The target is a thiol:disulfide interchange protein-like protein from Afipia.

Target sequence: MLRLGFARAAVIARGVKIGPISSIEGYGAALRTSSTISRFALVEIGADWCEFCQIITERILPNPEVAELLAQMALIRIDVTSMSESNKKLLTSLAVDGPPTVFVSDTHTGREYPKTRSVGSFDAESLITRLQHFAR

Starting binder sequence: SEMREGLEWMADRALERLKRSGRDDAARAAEALLGVWREAEEMVEAQRSLTPEERRELLRELREHLIRRYYELAA

Co-folded model of the target and the binder:
Amino acid sequence: MLRLGFARAAVIARGVKIGPISSIEGYGAALRTSSTISRFALVEIGADWCEFCQIITERILPNPEVAELLAQMALIRIDVTSMSESNKKLLTSLAVDGPPTVFVSDTHTGREYPKTRSVGSFDAESLITRLQHFAR
Amino acid sequence: SEMREGLEWMADRALERLKRSGRDDAARAAEALLGVWREAEEMVEAQRSLTPEERRELLRELREHLIRRYYELAA
């Protein structure tokens, strides 16, 4: 069995996506997993029927500057394609009214960092501005 | 459909936020629902996998939901 010692840690931090998450319990586990990688997680709420959610996934997050910043963070993906009762409870607990929504969470406490939330459409430049405070 | 249920829940959330704010008279409820309708209409129109007939049917179902919620809040 090959172990990815120091290189594995860097690879895990770079581009690690956790999810899809669809329950409070799953979100809690994702935060605990993320806390072993970074203090900060970008939390993304999306759905397959949400057009801008595809733009976030296909254009905004892959933007080279955004990807560089995200390499130093965990990415937690909450999937509300099915608006199940567990998803409704999760979104309510996060004060999220629907997709798309993104924010930065503290992986140790689960608290959202103020002024990091975007609801609806945004561009890569505005996301870069918000993420700069959490990357080094 | 999953899209319809998601959009209906978003409408329910908008009304719950209005109710919690203590500004839940009928005129404000109408404005909140019109805002939700505009957002839903944009999402439905942007959905590339829907035919024009599917869009019209989905919008009709959403309109019925919004009208029902309006009467519930106005009561």

All structures and binding effects described here are predicted by computation, and none is measured in the laboratory.

Against the starting design, which is the current lead, the p.Arg17Glu variant loses heavily on predicted affinity. Arg17, in the binder's first helix, forms a salt bridge with Asp97 in a target loop. Glutamate reverses the charge, and the variant cannot be placed reliably on the target. A likely reason is that an attraction becomes a repulsion between acidic side chains.

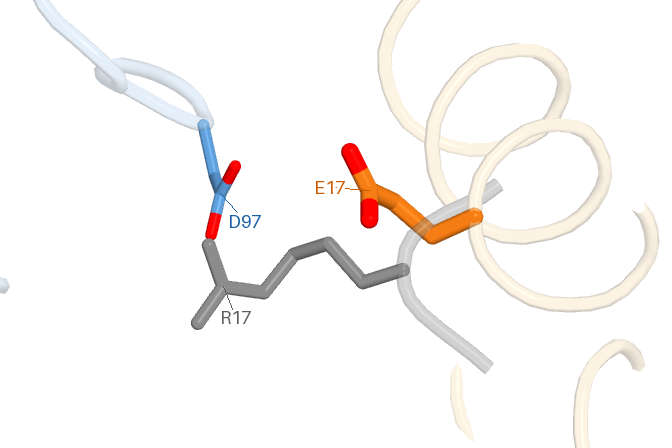
The p.Arg17Glu replacement beside target Asp97, with the old side chain in gray, the new one in orange and the target in blue. Each close-up shows one of several predicted models, with close polar atoms joined by dashes; the discussion ignores those that don't recur across predictions.

With p.Glu2Ser/p.Arg17Met in place, the binder is predicted to underperform the current lead by a wide margin. Binder Glu2 rests against target Thr81, and serine has less reach. Methionine keeps a long side chain at position 17 but has no charge to pair with target Asp97. No dependable binding mode emerges, and either replacement could be responsible.

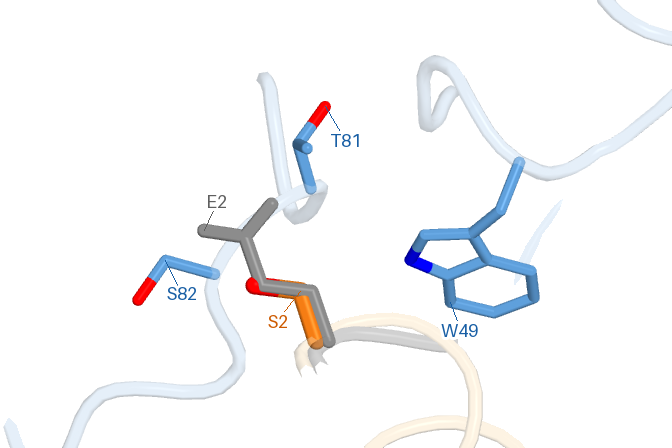
The p.Glu2Ser replacement with target Trp49, Thr81 and Ser82.

The pair p.Gly6Ala/p.Trp9Phe, within the binder's first helix, favors binding to the target in the prediction. Gly6 only grazes target Trp49 and Met83, whereas the methyl group of Ala6 sits against Trp49. Alanine also generally stabilizes a helix better than glycine does. Phe9 keeps the tryptophan's contacts with target Met83, Lys88, Leu91 and Asp97 using a smaller ring.

Nearby, binder Arg13 gains contact with target Ala95 and Val96, including a hydrogen bond to the Val96 backbone, while binder Ala46 leaves target Glu51. The first helix may be seated more snugly, though the credit cannot be divided between the replacements. Both are carried forward in the new lead.

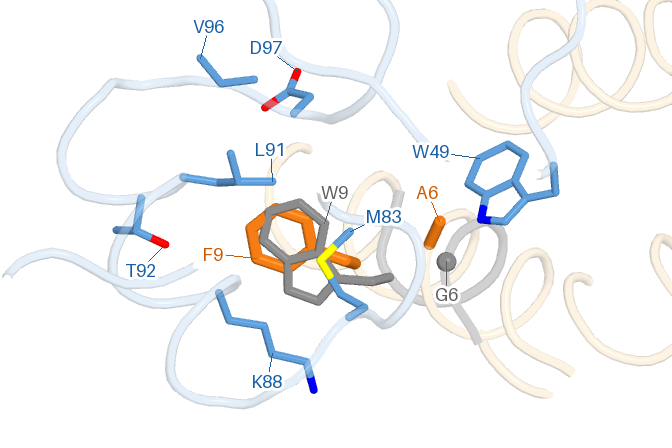
The p.Gly6Ala/p.Trp9Phe replacements with target Trp49, Met83, Lys88, Leu91 and Asp97.

In comparison to the current lead, the binder carrying p.Phe9Leu shows a large loss of predicted affinity for the target. Phe9 lies against target Met83, Lys88, Leu91 and Asp97, and with leucine the model finds no convincing complex. Tryptophan and phenylalanine both occupy this patch, which suggests that it needs a broad, flat ring and that hydrophobicity alone is insufficient.

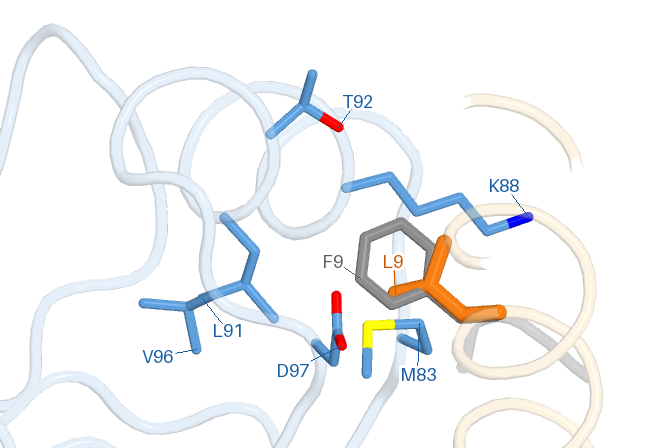
The p.Phe9Leu variant laid onto the earlier design's pose, with target Met83, Lys88, Leu91 and Asp97.

Against the target, the p.Arg13Lys/p.Gln47Tyr variant is predicted to perform far worse than the current lead. Binder Arg13 lies along target Ala95, Val96 and Asp97, hydrogen bonding to the Val96 backbone and forming a salt bridge with Asp97. Gln47, in a binder loop, touches target Glu51 and hydrogen bonds to its backbone.

Lysine keeps the positive charge but lacks the branched guanidinium group that lets arginine engage several partners, and tyrosine swaps a flexible amide for a bulky ring. Either change could account for the uncertain placement of this variant.

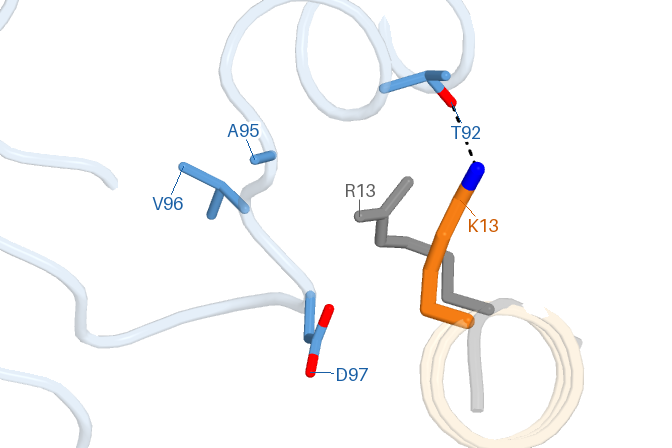
The p.Arg13Lys replacement with target Thr92, Ala95, Val96 and Asp97.

After p.Ala6Thr/p.Arg13Glu, the binder is expected to hold on to the target much more loosely than the current lead does. The model gives no trustworthy arrangement of the chains. Glutamate puts a negative charge where binder Arg13 pairs with target Asp97. Threonine brings a branched side chain, less suited to a helix, where Ala6 meets target Trp49. Repulsion and crowding are both plausible, and this variant does not separate them.

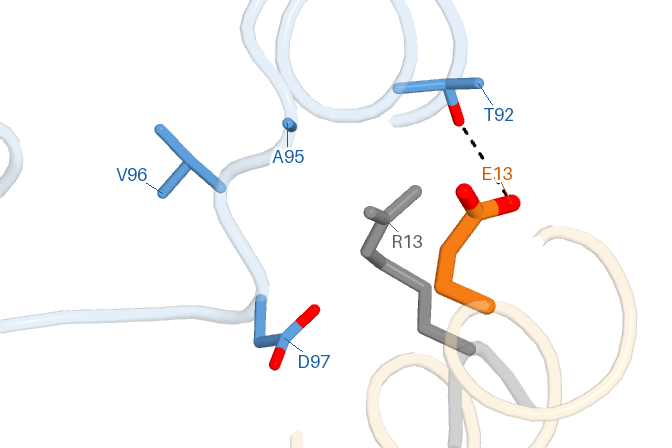
The p.Arg13Glu replacement with target Thr92, Ala95, Val96 and Asp97.

Against the current lead, the p.Met3Gln/p.Glu5Ile variant loses by a large margin on predicted affinity. Binder Met3 leans on target Trp49, while Glu5 only brushes target Met83. The variant has no well-defined position on the target. A polar amide may be a poorer partner than methionine for the tryptophan ring, but isoleucine at position 5 could also contribute.

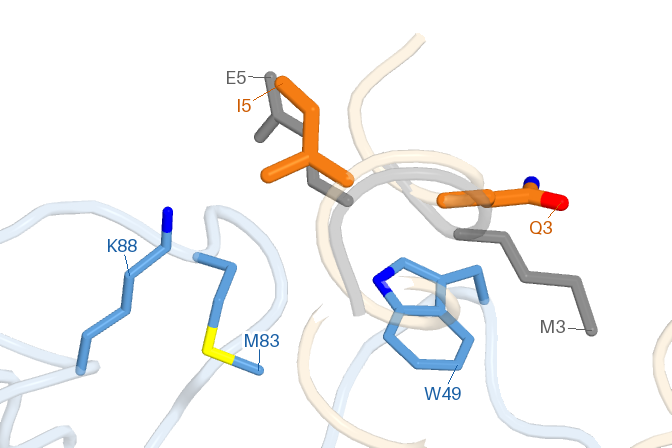
The p.Met3Gln/p.Glu5Ile replacements with target Trp49, Met83 and Lys88.

With p.Arg63Leu in place, the binder is predicted to outbind the current lead. Arg63, in the binder's third helix, has no lasting contact with the target, whereas Leu63 settles against target Trp49. A compact nonpolar side chain probably covers that ring better than a long, charged one.

The binder also shifts on the target. Its Arg60 now meets Trp49 and forms a salt bridge with Glu51, and its Glu64 touches Glu51. In exchange, binder Met43 leaves Trp49, and Gln47 and Arg48 give up their hydrogen bonds with Glu51. The third helix thus takes over this part of the site, and Leu63 is kept in the new lead.

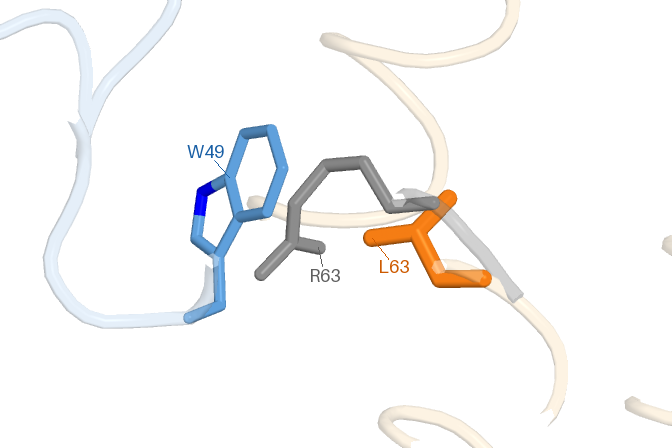
The p.Arg63Leu replacement beside target Trp49, with the old binder laid onto the new pose.

In the binder's third helix, p.Arg60Lys/p.Glu64Asn favors predicted binding to the target. Glu64 hydrogen bonds to the backbone of target Glu51, but it also holds a negative charge close to that acidic residue. Neutral Asn64 keeps the contact and the hydrogen bond, and it bonds to the backbone of target Trp49 as well. Lys60 stays against Trp49 without the salt bridge that Arg60 makes to Glu51.

In the first helix, Ala6 gains contact with target Met83, and Met10 with Trp49. Relief of charge repulsion and better backbone bonding plausibly outweigh the lost salt bridge, although the replacements are not separated here. Both pass into the new lead.

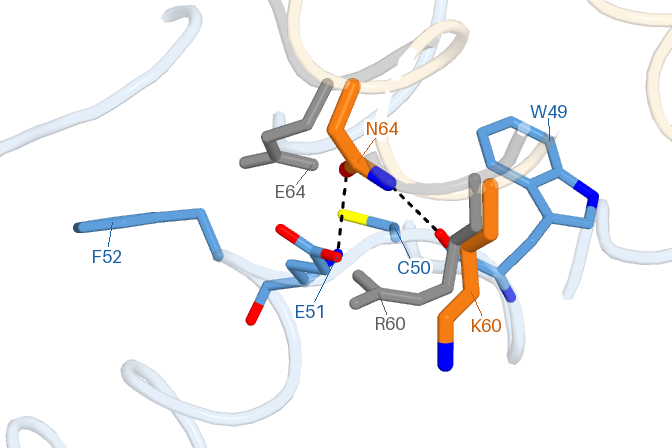
The p.Arg60Lys/p.Glu64Asn replacements with target Trp49, Cys50, Glu51 and Phe52.

In comparison to the current lead, the binder carrying p.Leu66Ile shows essentially no change in predicted affinity. Position 66 is in the third helix, but neither side chain makes sustained contact with the target. Exchanging similar hydrophobic residues here seems to matter little, and Leu66 stays.

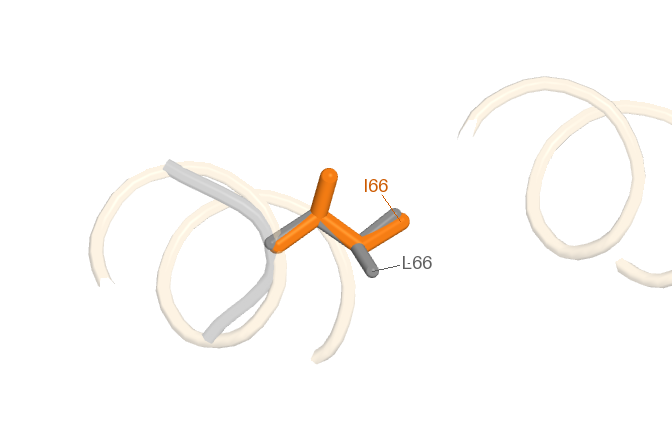
The p.Leu66Ile replacement, with no target residue close enough to be drawn.

Against the target, the p.Arg23Lys variant is modelled as performing on par with the current lead. The residue sits in a binder loop, where neither arginine nor lysine engages the target consistently. The replacement preserves charge away from the interface, which fits the neutral result, and it is not adopted.

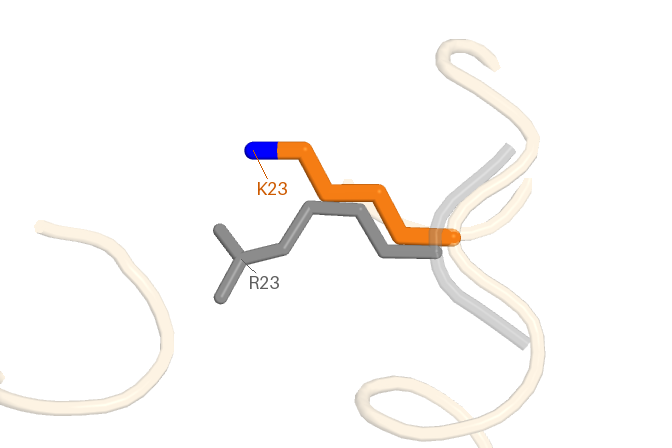
The p.Arg23Lys replacement, with no target residue near enough to appear.

After p.Glu2Lys, the binder is expected to hold on to the target about as tightly as the current lead does. Glu2 rests against target Thr81, while Lys2 only skims Thr81 and Ser82, and binder Met10 loses contact with target Trp49. Tolerance of a charge reversal suggests that position 2 supplies no important electrostatic interaction. The lead is unchanged.

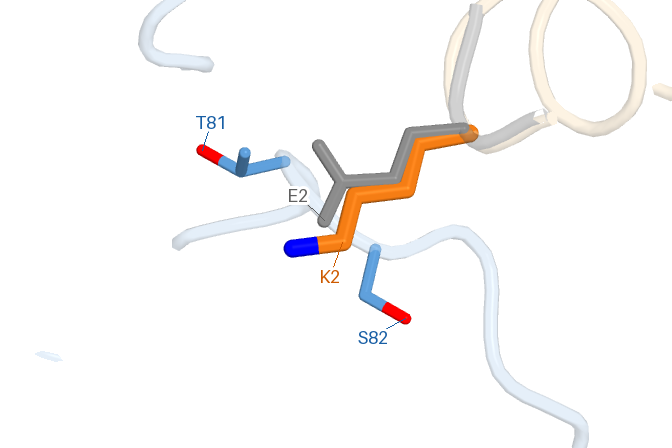
The p.Glu2Lys replacement with target Thr81 and Ser82.

Against the current lead, the p.Asn64Glu/p.Tyr71Arg variant loses on predicted affinity. Binder Asn64 hydrogen bonds to the backbone of target Trp49 and Glu51. Tyr71, further along the third helix, bonds to the backbone of target Gly98 and Pro99 and lies against Pro99, Val119 and Gly120. Neither new residue keeps a stable contact.

The binder shifts, with Ala6 leaving target Met83 and Met10 leaving Trp49 and Gly98. Its Arg13 gains contact with Ala95 and Val96, but its Glu39 comes near the like-charged Asp97. Returning an acid to the neighborhood of target Glu51 may help unseat the third helix, though the arginine could share the responsibility.

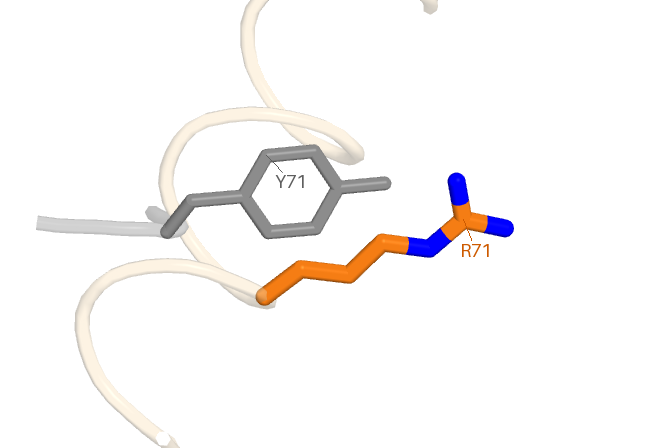
The p.Tyr71Arg replacement, with the old binder laid onto the new pose and no target residue close enough to be drawn.

With p.Glu2Met in place, the binder is predicted to match the current lead. Methionine keeps the contact with target Thr81 and extends to Ser82, while binder Met10 loses target Trp49. A nonpolar side chain appears to offer no net advantage at this polar edge of the site, so Glu2 remains.

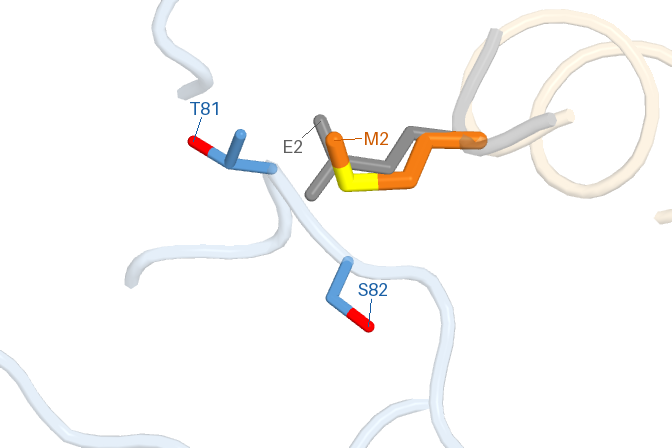
The p.Glu2Met replacement with target Thr81 and Ser82.

Within the binder's third helix, p.Ile67Met/p.Tyr71Arg has a neutral influence on predicted binding. Ile67 touches target Trp49, and the longer Met67 reaches Pro99 as well. Arg71 retains the tyrosine's hydrogen bond to the Pro99 backbone and its contacts with Val119 and Gly120, but not the bond to Gly98 or the nonpolar contact with Pro99. Binder Ala6 also leaves target Met83.

Arginine can therefore serve at position 71 in this setting, which points toward Glu64 as the cause of the loss with p.Asn64Glu/p.Tyr71Arg. That remains an inference, because Met67 may be compensating here. Neither replacement is kept.

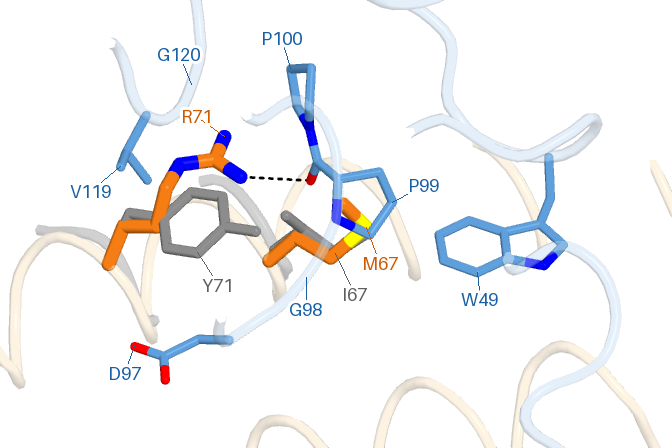
The p.Ile67Met/p.Tyr71Arg replacements with target Trp49, Gly98, Pro99, Val119 and Gly120.

In comparison to the current lead, the binder carrying p.Arg17Trp/p.Tyr71Trp shows no clear change in predicted affinity. Trp17 gives up the salt bridge with target Asp97 and finds no regular partner. Trp71 spreads across target Asp97, Gly98, Pro99, Val119 and Gly120, keeping the hydrogen bond to the Pro99 backbone but not the one to Gly98. Binder Met10 loses target Trp49.

The broader ring at position 71 may offset the missing salt bridge, or this more developed interface may depend less on Arg17 than the starting design seems to. The lead retains Arg17 and Tyr71.

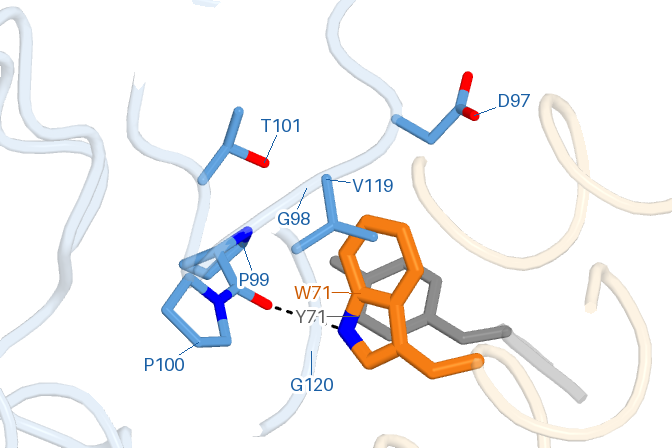
The p.Tyr71Trp replacement with target Asp97, Gly98, Pro99, Val119 and Gly120.

Against the target, the p.Leu63Tyr variant is predicted to perform much worse than the current lead. Tyrosine still touches target Trp49, as leucine does, but binder Met10 and Ile67 both lose that residue, and Ala6 loses target Met83. The larger, rigid side chain probably crowds the site and keeps the other binder residues from closing around the tryptophan.

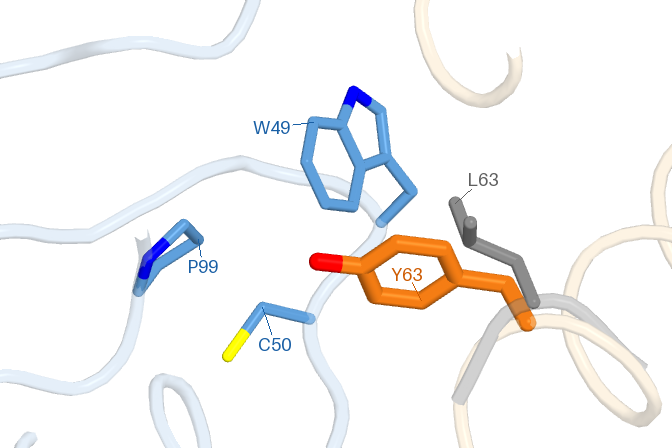
The p.Leu63Tyr replacement with target Trp49, Cys50 and Pro99.

After p.Glu2Gln/p.Asn64Leu, the binder is expected to hold on to the target far more loosely than the current lead does. No reliable complex is obtained. Binder Glu2 touches target Thr81, and its position tolerates both lysine and methionine, so glutamine is the less likely cause. Leucine is close to asparagine in size, but its side chain cannot make the hydrogen bonds that Asn64 forms with the backbone of target Trp49 and Glu51.

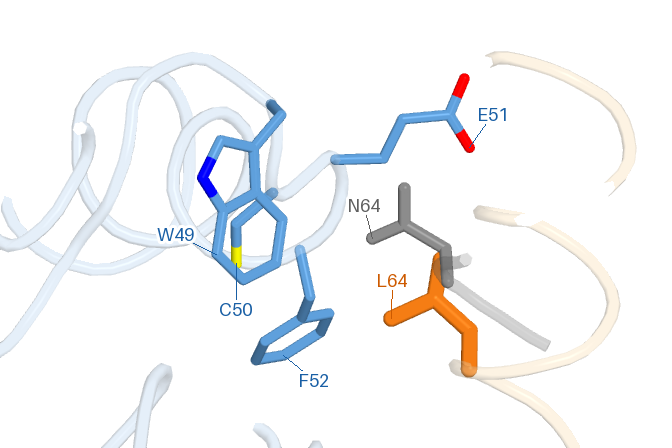
The p.Asn64Leu replacement with target Trp49, Cys50, Glu51 and Phe52.

The best design overall carries p.Gly6Ala/p.Trp9Phe/p.Arg60Lys/p.Arg63Leu/p.Glu64Asn. It is predicted to bind far better than the starting design, and its interface is modelled with confidence.

Final binder sequence: SEMREALEFMADRALERLKRSGRDDAARAAEALLGVWREAEEMVEAQRSLTPEERRELLKELLNHLIRRYYELAA

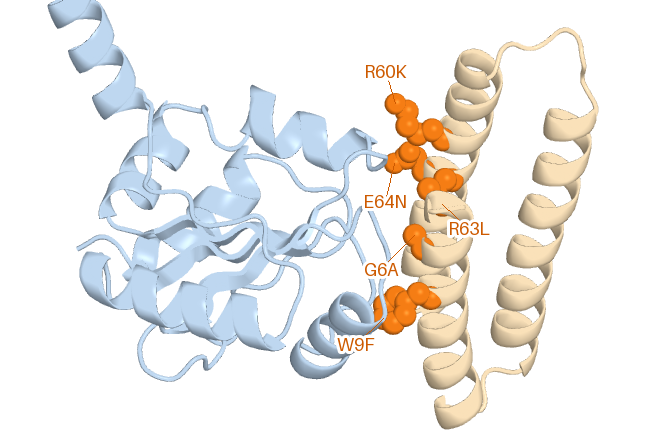
The whole final complex, with the target in pale blue, the binder in pale orange and the side chains that differ from the start as orange spheres.

The predictions favor a binder that surrounds target Trp49 with nonpolar surface from its first and third helices, using Met3, Ala6, Met10, Leu63, Ile67 and the side chain of Lys60. Position 63 does best with a compact hydrophobic residue, since arginine fails to engage and tyrosine appears to crowd its neighbors. Position 9 calls for an aromatic ring against target Met83, Lys88 and Leu91, where leucine is a poor substitute.

The preferred polar contacts are Arg13 and Arg17 paired with target Asp97, although Arg17 can be given up alongside Trp71, and a neutral hydrogen-bonding residue such as Asn64 at the backbone of target Trp49 and Glu51. Position 71 appears to suit a large side chain that covers target Val119 and Gly120 and bonds to the Pro99 backbone. Tyrosine does this, as do tryptophan and arginine in some combinations.

Binder positions 2, 23 and 66 tolerate the replacements tried there singly, with no predicted gain. The predictions argue against acidic residues facing target Asp97 or Glu51, extra bulk at position 63, and a purely nonpolar side chain at position 64.